# Substitutions in an antibody Fv against a Chitinophagaceae N-acetyltransferase

The target is probable N-acetyltransferase 14 from Chitinophagaceae: MELKTITTNTPEYEAMIALRTKVLLDPIGIPRSYINPEKERSDVLIGAYEEDNLIGCCILTAVDENTLQLRQMAVDTVLQQKGIGAAILAFAENIAKERGYKMLMMHARDAVIGFYQKCGYQICGEQFFEVGIGHHKMQKQLS

The starting Fv, numbered sequentially along each chain: VH: QVQLQESGPGLVAPSQSLSITCTVSGFSLTIRGINWVRQPPGKGLEWLGMIRRKGKTYYNSALKSRLSISKDNSKSQVFLKMNSLHTDDTARYYCARSYRRAFAYWGQGTTVTVSS VL: DIVLTQSPASLSASVGETVTITCRASGNIYMYLAWYQQKQGKSPQLLVYYAKWLADGVPSRFSGSGSGTQYSLKINSLQPDDFGSYYCQHLELPYTFGGGTKLEIK

Computed backbone of the complex, before any changes:
Amino acid sequence: MELKTITTNTPEYEAMIALRTKVLLDPIGIPRSYINPEKERSDVLIGAYEEDNLIGCCILTAVDENTLQLRQMAVDTVLQQKGIGAAILAFAENIAKERGYKMLMMHARDAVIGFYQKCGYQICGEQFFEVGIGHHKMQKQLS
Amino acid sequence: QVQLQESGPGLVAPSQSLSITCTVSGFSLTIRGINWVRQPPGKGLEWLGMIRRKGKTYYNSALKSRLSISKDNSKSQVFLKMNSLHTDDTARYYCARSYRRAFAYWGQGTTVTVSS
Amino acid sequence: DIVLTQSPASLSASVGETVTITCRASGNIYMYLAWYQQKQGKSPQLLVYYAKWLADGVPSRFSGSGSGTQYSLKINSLQPDDFGSYYCQHLELPYTFGGGTKLEIK
């Protein structure tokens, strides 16, 4: 499994949009047109690859000078490959540290809070709803 | 440069088994997998299956009971075996490698005729 | 398994014309679609990946488009070298090909 960053307006970004649409948007009835490539140009776009195929992705967006938000975590479940999400998260944390960020946070869907807790993230707020789905803010201090 | 070359028996009798070898160069089978495709004379392309770099295999659902794909990484070879041949298994057999979710590299193919 | 229906099955056109070949999927394939050209007696050659991106060396008169379940290959200003068979392929396991389109030049 290879982890690398992706640039907008590339075939790699098209694959990322396809995976996000299939895993994240389509199940909740959100069209792919909701993805705005112009707004994502300044974000850190991360892809996980197996044999040149994108099998997972996420986005890091600056909240402020100390905090990155991890968004759009999507993992290809068709092949049932284990550990993709954890590998992406570890890669994202390393990028955040290398760039001087102190905190990584996310709006985790309630169903996946356990995954982030096993990776050292803590709930830091009350439940809220996005697109009708329960979420909690979670965060981890990066040394 | 990425190259793939198929070699097979040419003529095989019905009810027997088919074995085809794909020999690759320009990359390692430890980092990339191989797909198999066939084309009956005058007909379209049919995906048969694949083997991934770590050896996991996937097959066309209609043919999976008769197919076996294996490899020898040290010889740069991938093997397709098909059991219980019928005359409608007569086809040109290709191996191919994916890149960016497309078959970017193809062998020249080898023709197998299943006949009495 | 995804079924791909190509149309037309065959097509005749003159040099200089523009043609469009379609590929309809039985379910959403999320741009995981490739187009191939196959000339008589030769191996398939990749034209388009991710539904719309041209493979290296493919002339810009070829273009892919579509989304969801509907995809197209367009060939502007046909050249004599463009005749042959064209196939779409879905590239999520299990992989499937369309039935093909034979393009004959008048």

All structures and binding effects described here are predicted by computation, and none has been measured.

## Light-chain Y49F

Light-chain Y49, a framework residue, rests against target P11. Phenylalanine brings a predicted gain, and this mutant becomes the running best. F49 keeps the same contact, so the nonpolar proline may simply prefer a ring without a hydroxyl.

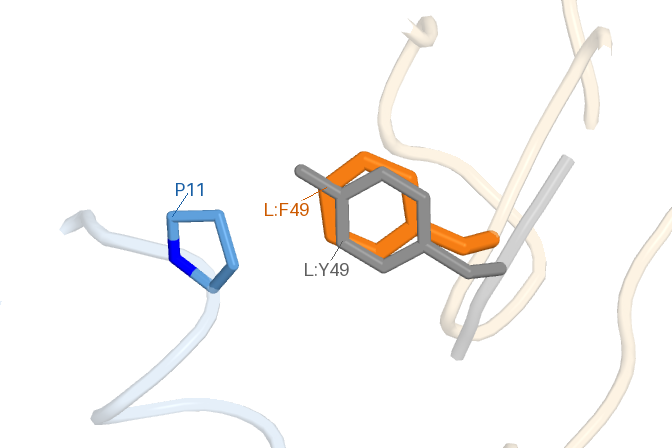
Light-chain Y49F beside target P11, with the old side chain gray, the new one orange and target residues blue. In every panel, a dashed line is a polar contact in that particular model; the discussion ignores those that don't recur across predictions.

## Heavy-chain R52Y / light-chain W53N

Heavy-chain R52 in CDR-H2 lies against target E51, while light-chain W53 in CDR-L2 covers target N9, T10 and P11. The mutant scores far below the running best. Y52 touches target E51 and L79, but N53 reaches only P11. Losing the broad tryptophan surface is a plausible cause, though either substitution could be responsible.

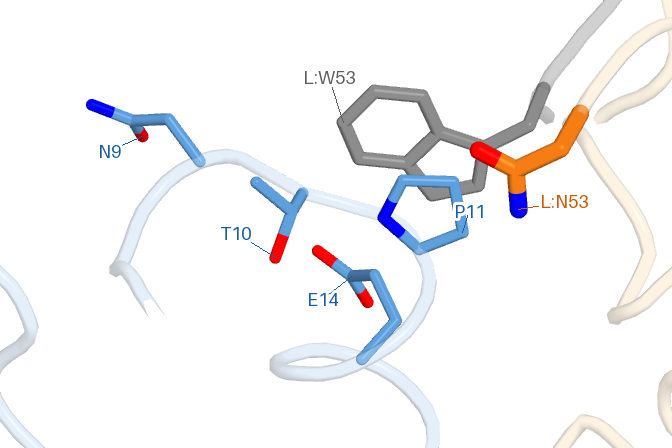
Light-chain W53N with target N9, T10, P11 and E14.

## Heavy-chain I31K / light-chain K52R

Heavy-chain I31 in CDR-H1 grazes target E51, and light-chain K52 in CDR-L2 forms a salt bridge with target E14. The pair is expected to help, and both substitutions are carried forward.

The new residues make the same contacts as the old. Elsewhere, heavy-chain R32 and R97 engage target D52, and heavy-chain R101 gains a backbone hydrogen bond to target N53. Extra positive charge may suit this acidic patch, but the credit cannot be divided.

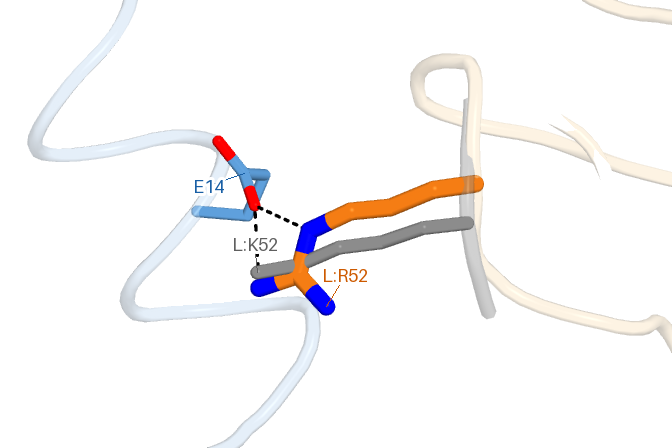
Light-chain K52R with target E14.

## Heavy-chain R53S

In CDR-H2, heavy-chain R53 forms a salt bridge with target E50 and meets E51 through packing and a backbone hydrogen bond. Serine scores about the same, so the running best keeps arginine. S53 retains the E51 contacts and adds a hydrogen bond there, perhaps offsetting the lost salt bridge.

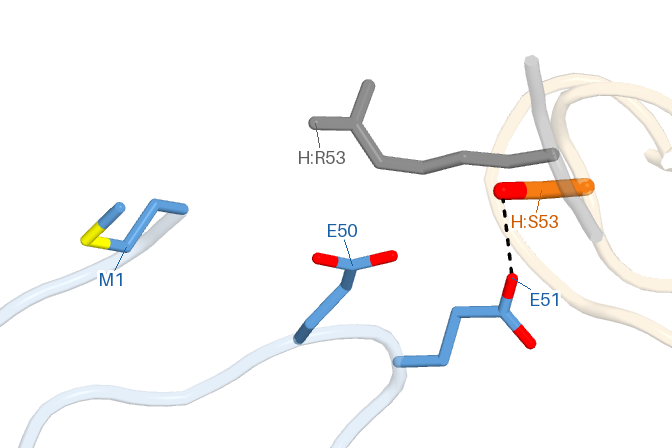
Heavy-chain R53S with target M1, E50 and E51.

## Light-chain M31R

Light-chain M31 in CDR-L1 only brushes target E14 and R32. The calculation is indifferent to arginine, and the running best stands. R31 forms a salt bridge with E14 but also lies against the positively charged target R32, so attraction and repulsion may cancel.

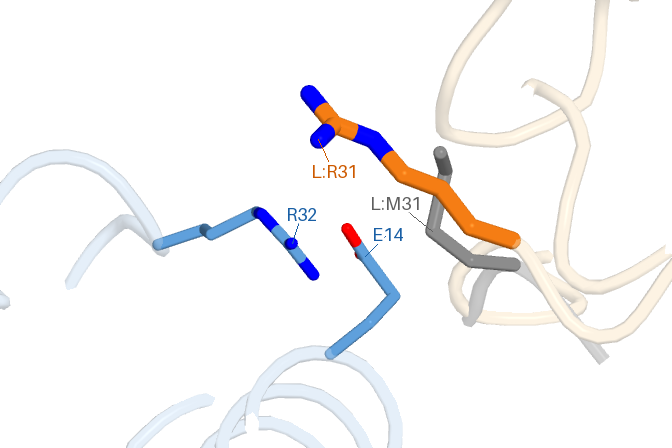
Light-chain M31R with target E14 and R32.

## Light-chain M31R/F49Y

This mutant again replaces light-chain M31, near target E14 and R32, and returns F49, on target P11, to tyrosine. It is predicted to bind more weakly than the running best. R31 makes the same mixed contacts, and Y49 still touches P11. Since M31R alone is neutral, the restored hydroxyl is the likely cost.

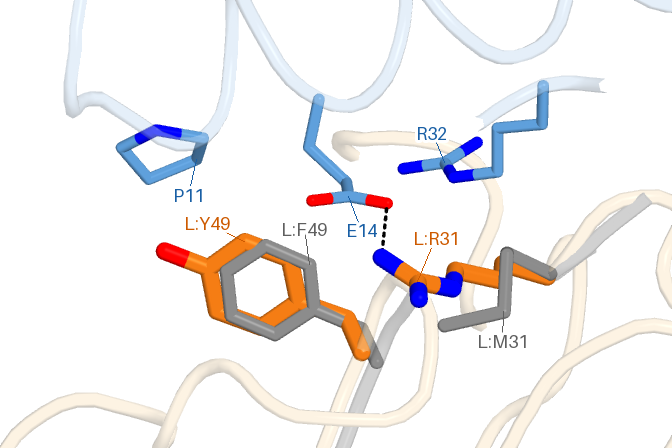
Light-chain M31R/F49Y with target P11, E14 and R32.

## Light-chain M31R/Y32L

Here light-chain M31, at the edge of target E14 and R32, changes along with its CDR-L1 neighbor Y32, which sits on target A18. The calculation favors the pair, and both join the running best.

R31 bridges to target E14 and L32 stays on A18. Heavy-chain S98, Y99 and R100 gain hydrogen bonds to target D52, while heavy-chain R32 lets go of E51 and D52. M31R alone is neutral, which points to leucine, at least alongside R31. Its smaller nonpolar side chain may fit the helical alanine better.

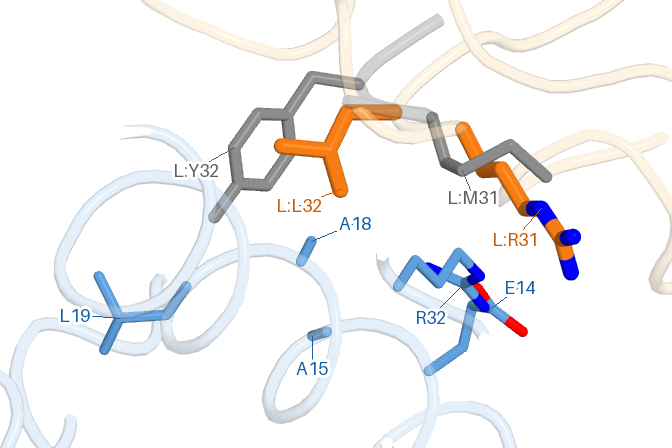
Light-chain M31R/Y32L with target E14, A15, A18, L19 and R32.

## Light-chain R31M/F49Y

Light-chain R31, touching target E14 and R32, and F49, touching target P11, both revert to their starting residues. The result is a predicted loss against the running best. M31 contacts E14 without a salt bridge, and Y49 remains on P11. This fits the earlier preference for phenylalanine, although R31M may contribute.

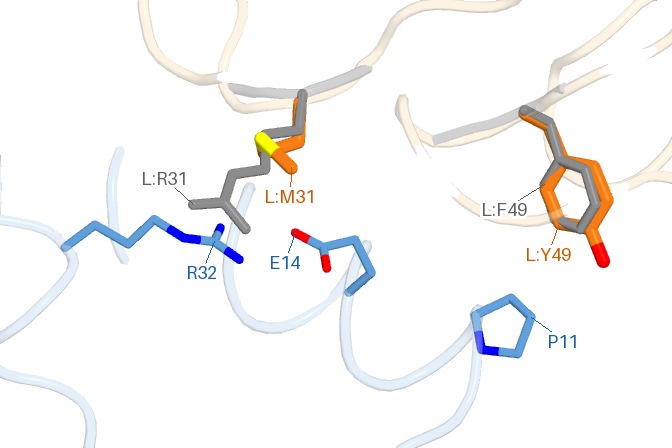
Light-chain R31M/F49Y with target P11, E14 and R32.

## Heavy-chain G33D

Heavy-chain G33 in CDR-H1 makes a backbone hydrogen bond to target E51. Aspartate is expected to hurt and is not kept. D33 loses that bond and only skims target N53, while heavy-chain R53 loses its hold on E51. An added negative charge probably sits poorly beside this acidic loop, even though heavy-chain K31 and R32 pick up E51 contacts.

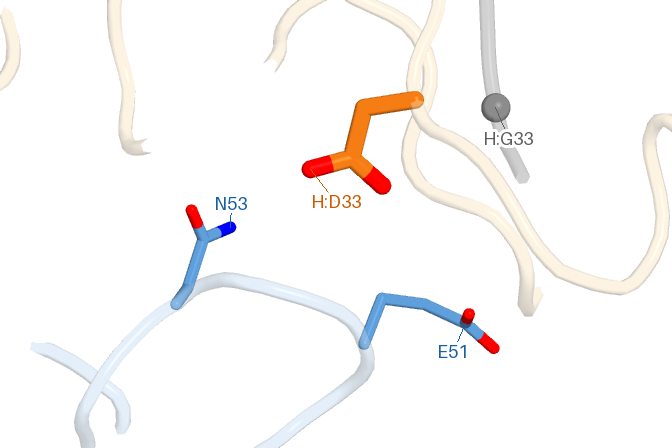
Heavy-chain G33D with target E51 and N53.

## Light-chain Y30K/F49T

Light-chain Y30 in CDR-L1 lies along target A18, T21, K22 and D26, hydrogen bonding to D26, while F49 covers target P11. The mutant scores below the running best. K30 keeps most of the packing and forms a salt bridge with D26, but T49 has no lasting target contact. The new charge pair apparently cannot make up for removing both rings.

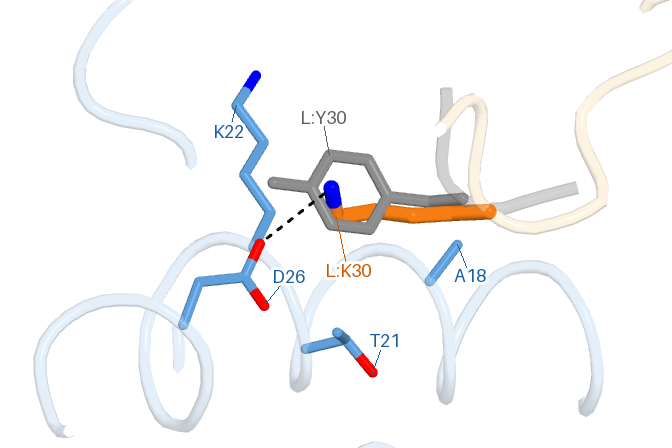
Light-chain Y30K with target A18, T21, K22 and D26.

## Heavy-chain G33A / light-chain R31K

Heavy-chain G33 bonds through its backbone to target E51, and light-chain R31 pairs with target E14 beside target R32. Predicted binding is essentially unchanged, and neither substitution is kept.

Both of those bonds disappear, as do several CDR-H3 hydrogen bonds to target D52, while heavy-chain R32 regains its D52 salt bridge. The lost bonds may therefore be dispensable or replaceable.

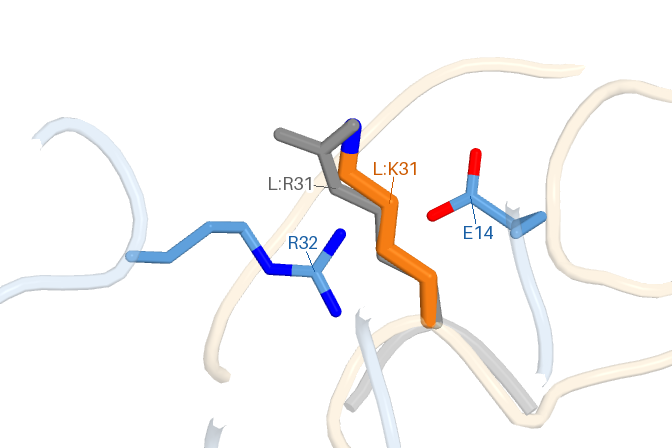
Light-chain R31K with target E14 and R32.

## Heavy-chain R52N / light-chain Y50W

Heavy-chain R52 lightly contacts target E50, E51 and N53, and light-chain Y50 in CDR-L2 nestles against target P11, E14 and A15. The pair is strongly disfavored relative to the running best. N52 just reaches E51, and W50 keeps only A15. Tryptophan may be too bulky here, or the lost positive charge may matter: both mutants that replace heavy-chain R52 fare poorly, but neither isolates it.

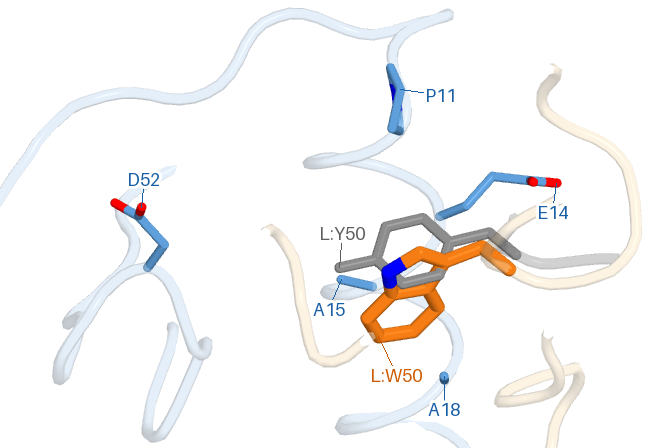
Light-chain Y50W with target P11, E14, A15, A18 and D52.

## Heavy-chain R100K / light-chain Y30T

Heavy-chain R100 in CDR-H3 leans on target P11, forms a salt bridge with E12 and makes a backbone hydrogen bond to D52. Light-chain Y30 spans target A18, T21, K22 and D26. Replacing both gives a large predicted loss. K100 retains only the salt bridge, and T30 reaches only A18 and T21. Shorter side chains seem to cover too little surface, though their shares of the loss are unknown.

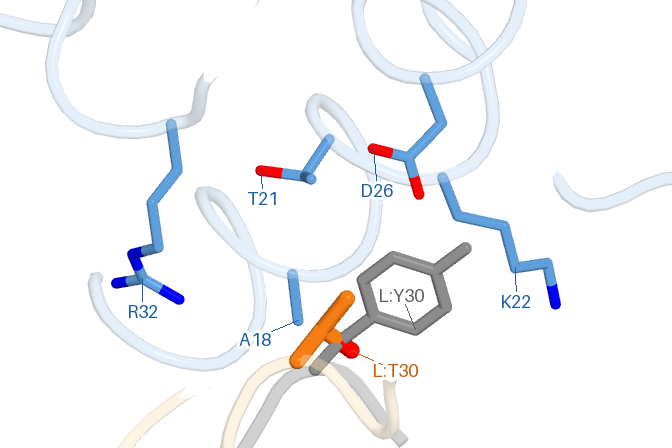
Light-chain Y30T with target A18, T21, K22, D26 and R32.

## Light-chain L32E

Light-chain L32 rests on target A18. With glutamate, the Fv is predicted to bind far more weakly than the running best. E32 still touches A18, so the contacts alone do not explain the drop. A likely reason is the cost of stripping water from a carboxylate placed against a nonpolar methyl group.

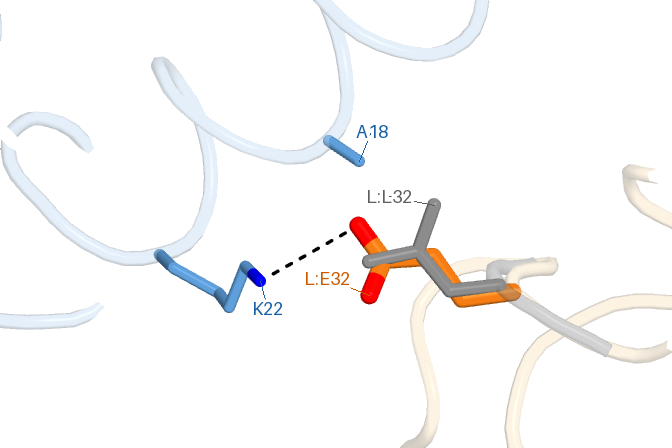
Light-chain L32E with target A18 and K22.

## Heavy-chain Y99F

Heavy-chain Y99 in CDR-H3 hydrogen bonds to target D52 through its backbone. Phenylalanine scores about level with the running best and is not adopted. F99 makes the same bond, suggesting that the hydroxyl adds little.

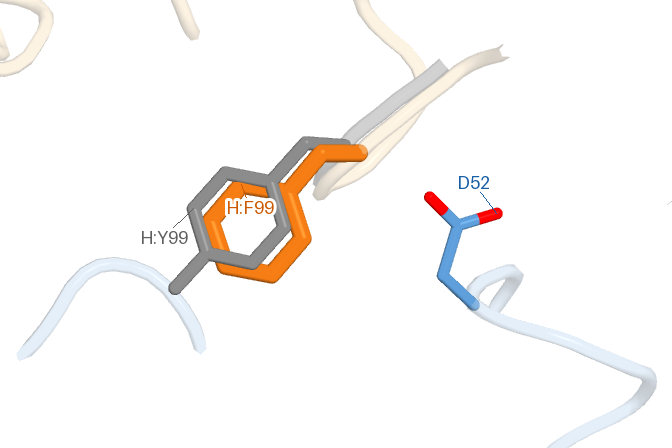
Heavy-chain Y99F with target D52.

## Heavy-chain R100V

Heavy-chain R100, which contacts target P11, E12 and D52, now changes alone. Valine is disfavored by the calculation, so arginine stays. V100 merely brushes target D52 and N53, and its CDR-H3 neighbors lose their hydrogen bonds to D52. A short, uncharged side chain presumably cannot reach P11 or replace the E12 salt bridge.

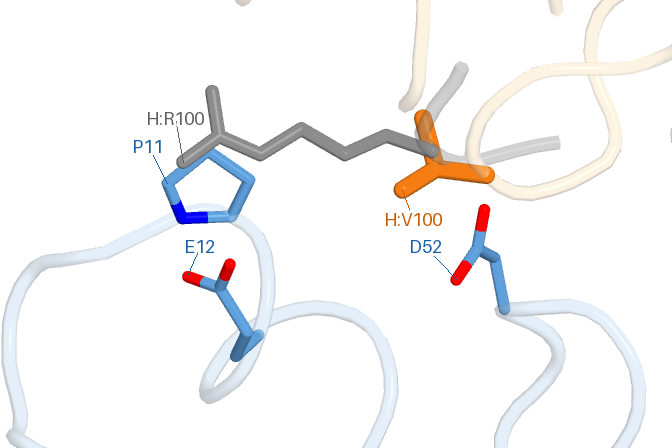
Heavy-chain R100V with target P11, E12 and D52.

## Light-chain R31Y

Light-chain R31 lies against target E14 and R32, forming a salt bridge with the glutamate. Tyrosine scores far below the running best. Y31 touches only target R32, and several CDR-H3 bonds to target D52 vanish. Methionine and lysine are tolerated in earlier designs without the salt bridge, so an awkward fit of the rigid ring is the likelier explanation.

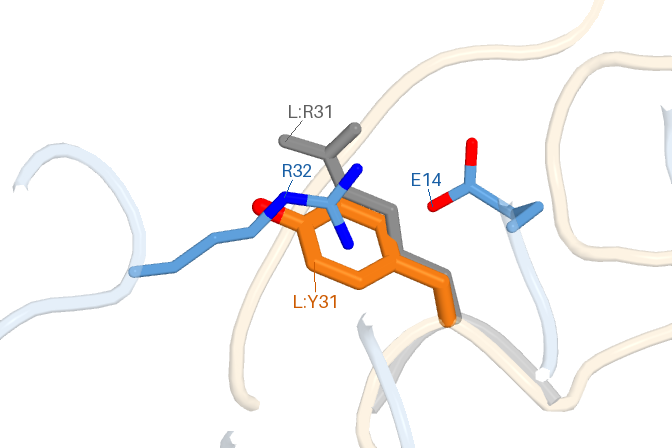
Light-chain R31Y with target E14 and R32.

## The final design and what the predictions favor

The best design carries heavy-chain I31K and light-chain M31R/Y32L/Y49F/K52R. It is predicted to bind far more tightly than the starting Fv, and its interface is modelled with confidence.

Its sequence: VH: QVQLQESGPGLVAPSQSLSITCTVSGFSLTKRGINWVRQPPGKGLEWLGMIRRKGKTYYNSALKSRLSISKDNSKSQVFLKMNSLHTDDTARYYCARSYRRAFAYWGQGTTVTVSS VL: DIVLTQSPASLSASVGETVTITCRASGNIYRLLAWYQQKQGKSPQLLVFYARWLADGVPSRFSGSGSGTQYSLKINSLQPDDFGSYYCQHLELPYTFGGGTKLEIK

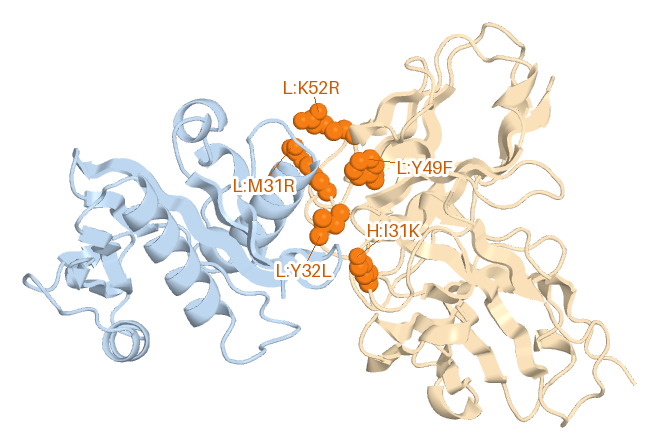
The final complex, with the target pale blue, the binder pale orange and side chains that differ from the start as orange spheres.

Along the target's helical face, the predictions favor nonpolar packing by the light chain: phenylalanine at 49 against target P11, and leucine at 32 against target A18. They also favor keeping light-chain Y30, Y50 and W53, though that evidence comes from double mutants. Light-chain position 31 appears to suit a long, flexible side chain.

Near the target's acidic residues, they favor a positively charged heavy chain. The clearest case is R100, which reaches target P11 and E12, while K31 and R52 have support only from paired substitutions. Heavy-chain position 33 is best kept small and uncharged, whereas 53 accepts serine and 99 accepts phenylalanine.

The predictions argue against acidic residues at heavy-chain 33 or light-chain 32, tyrosine at light-chain 31 or 49, and a short nonpolar side chain at heavy-chain 100.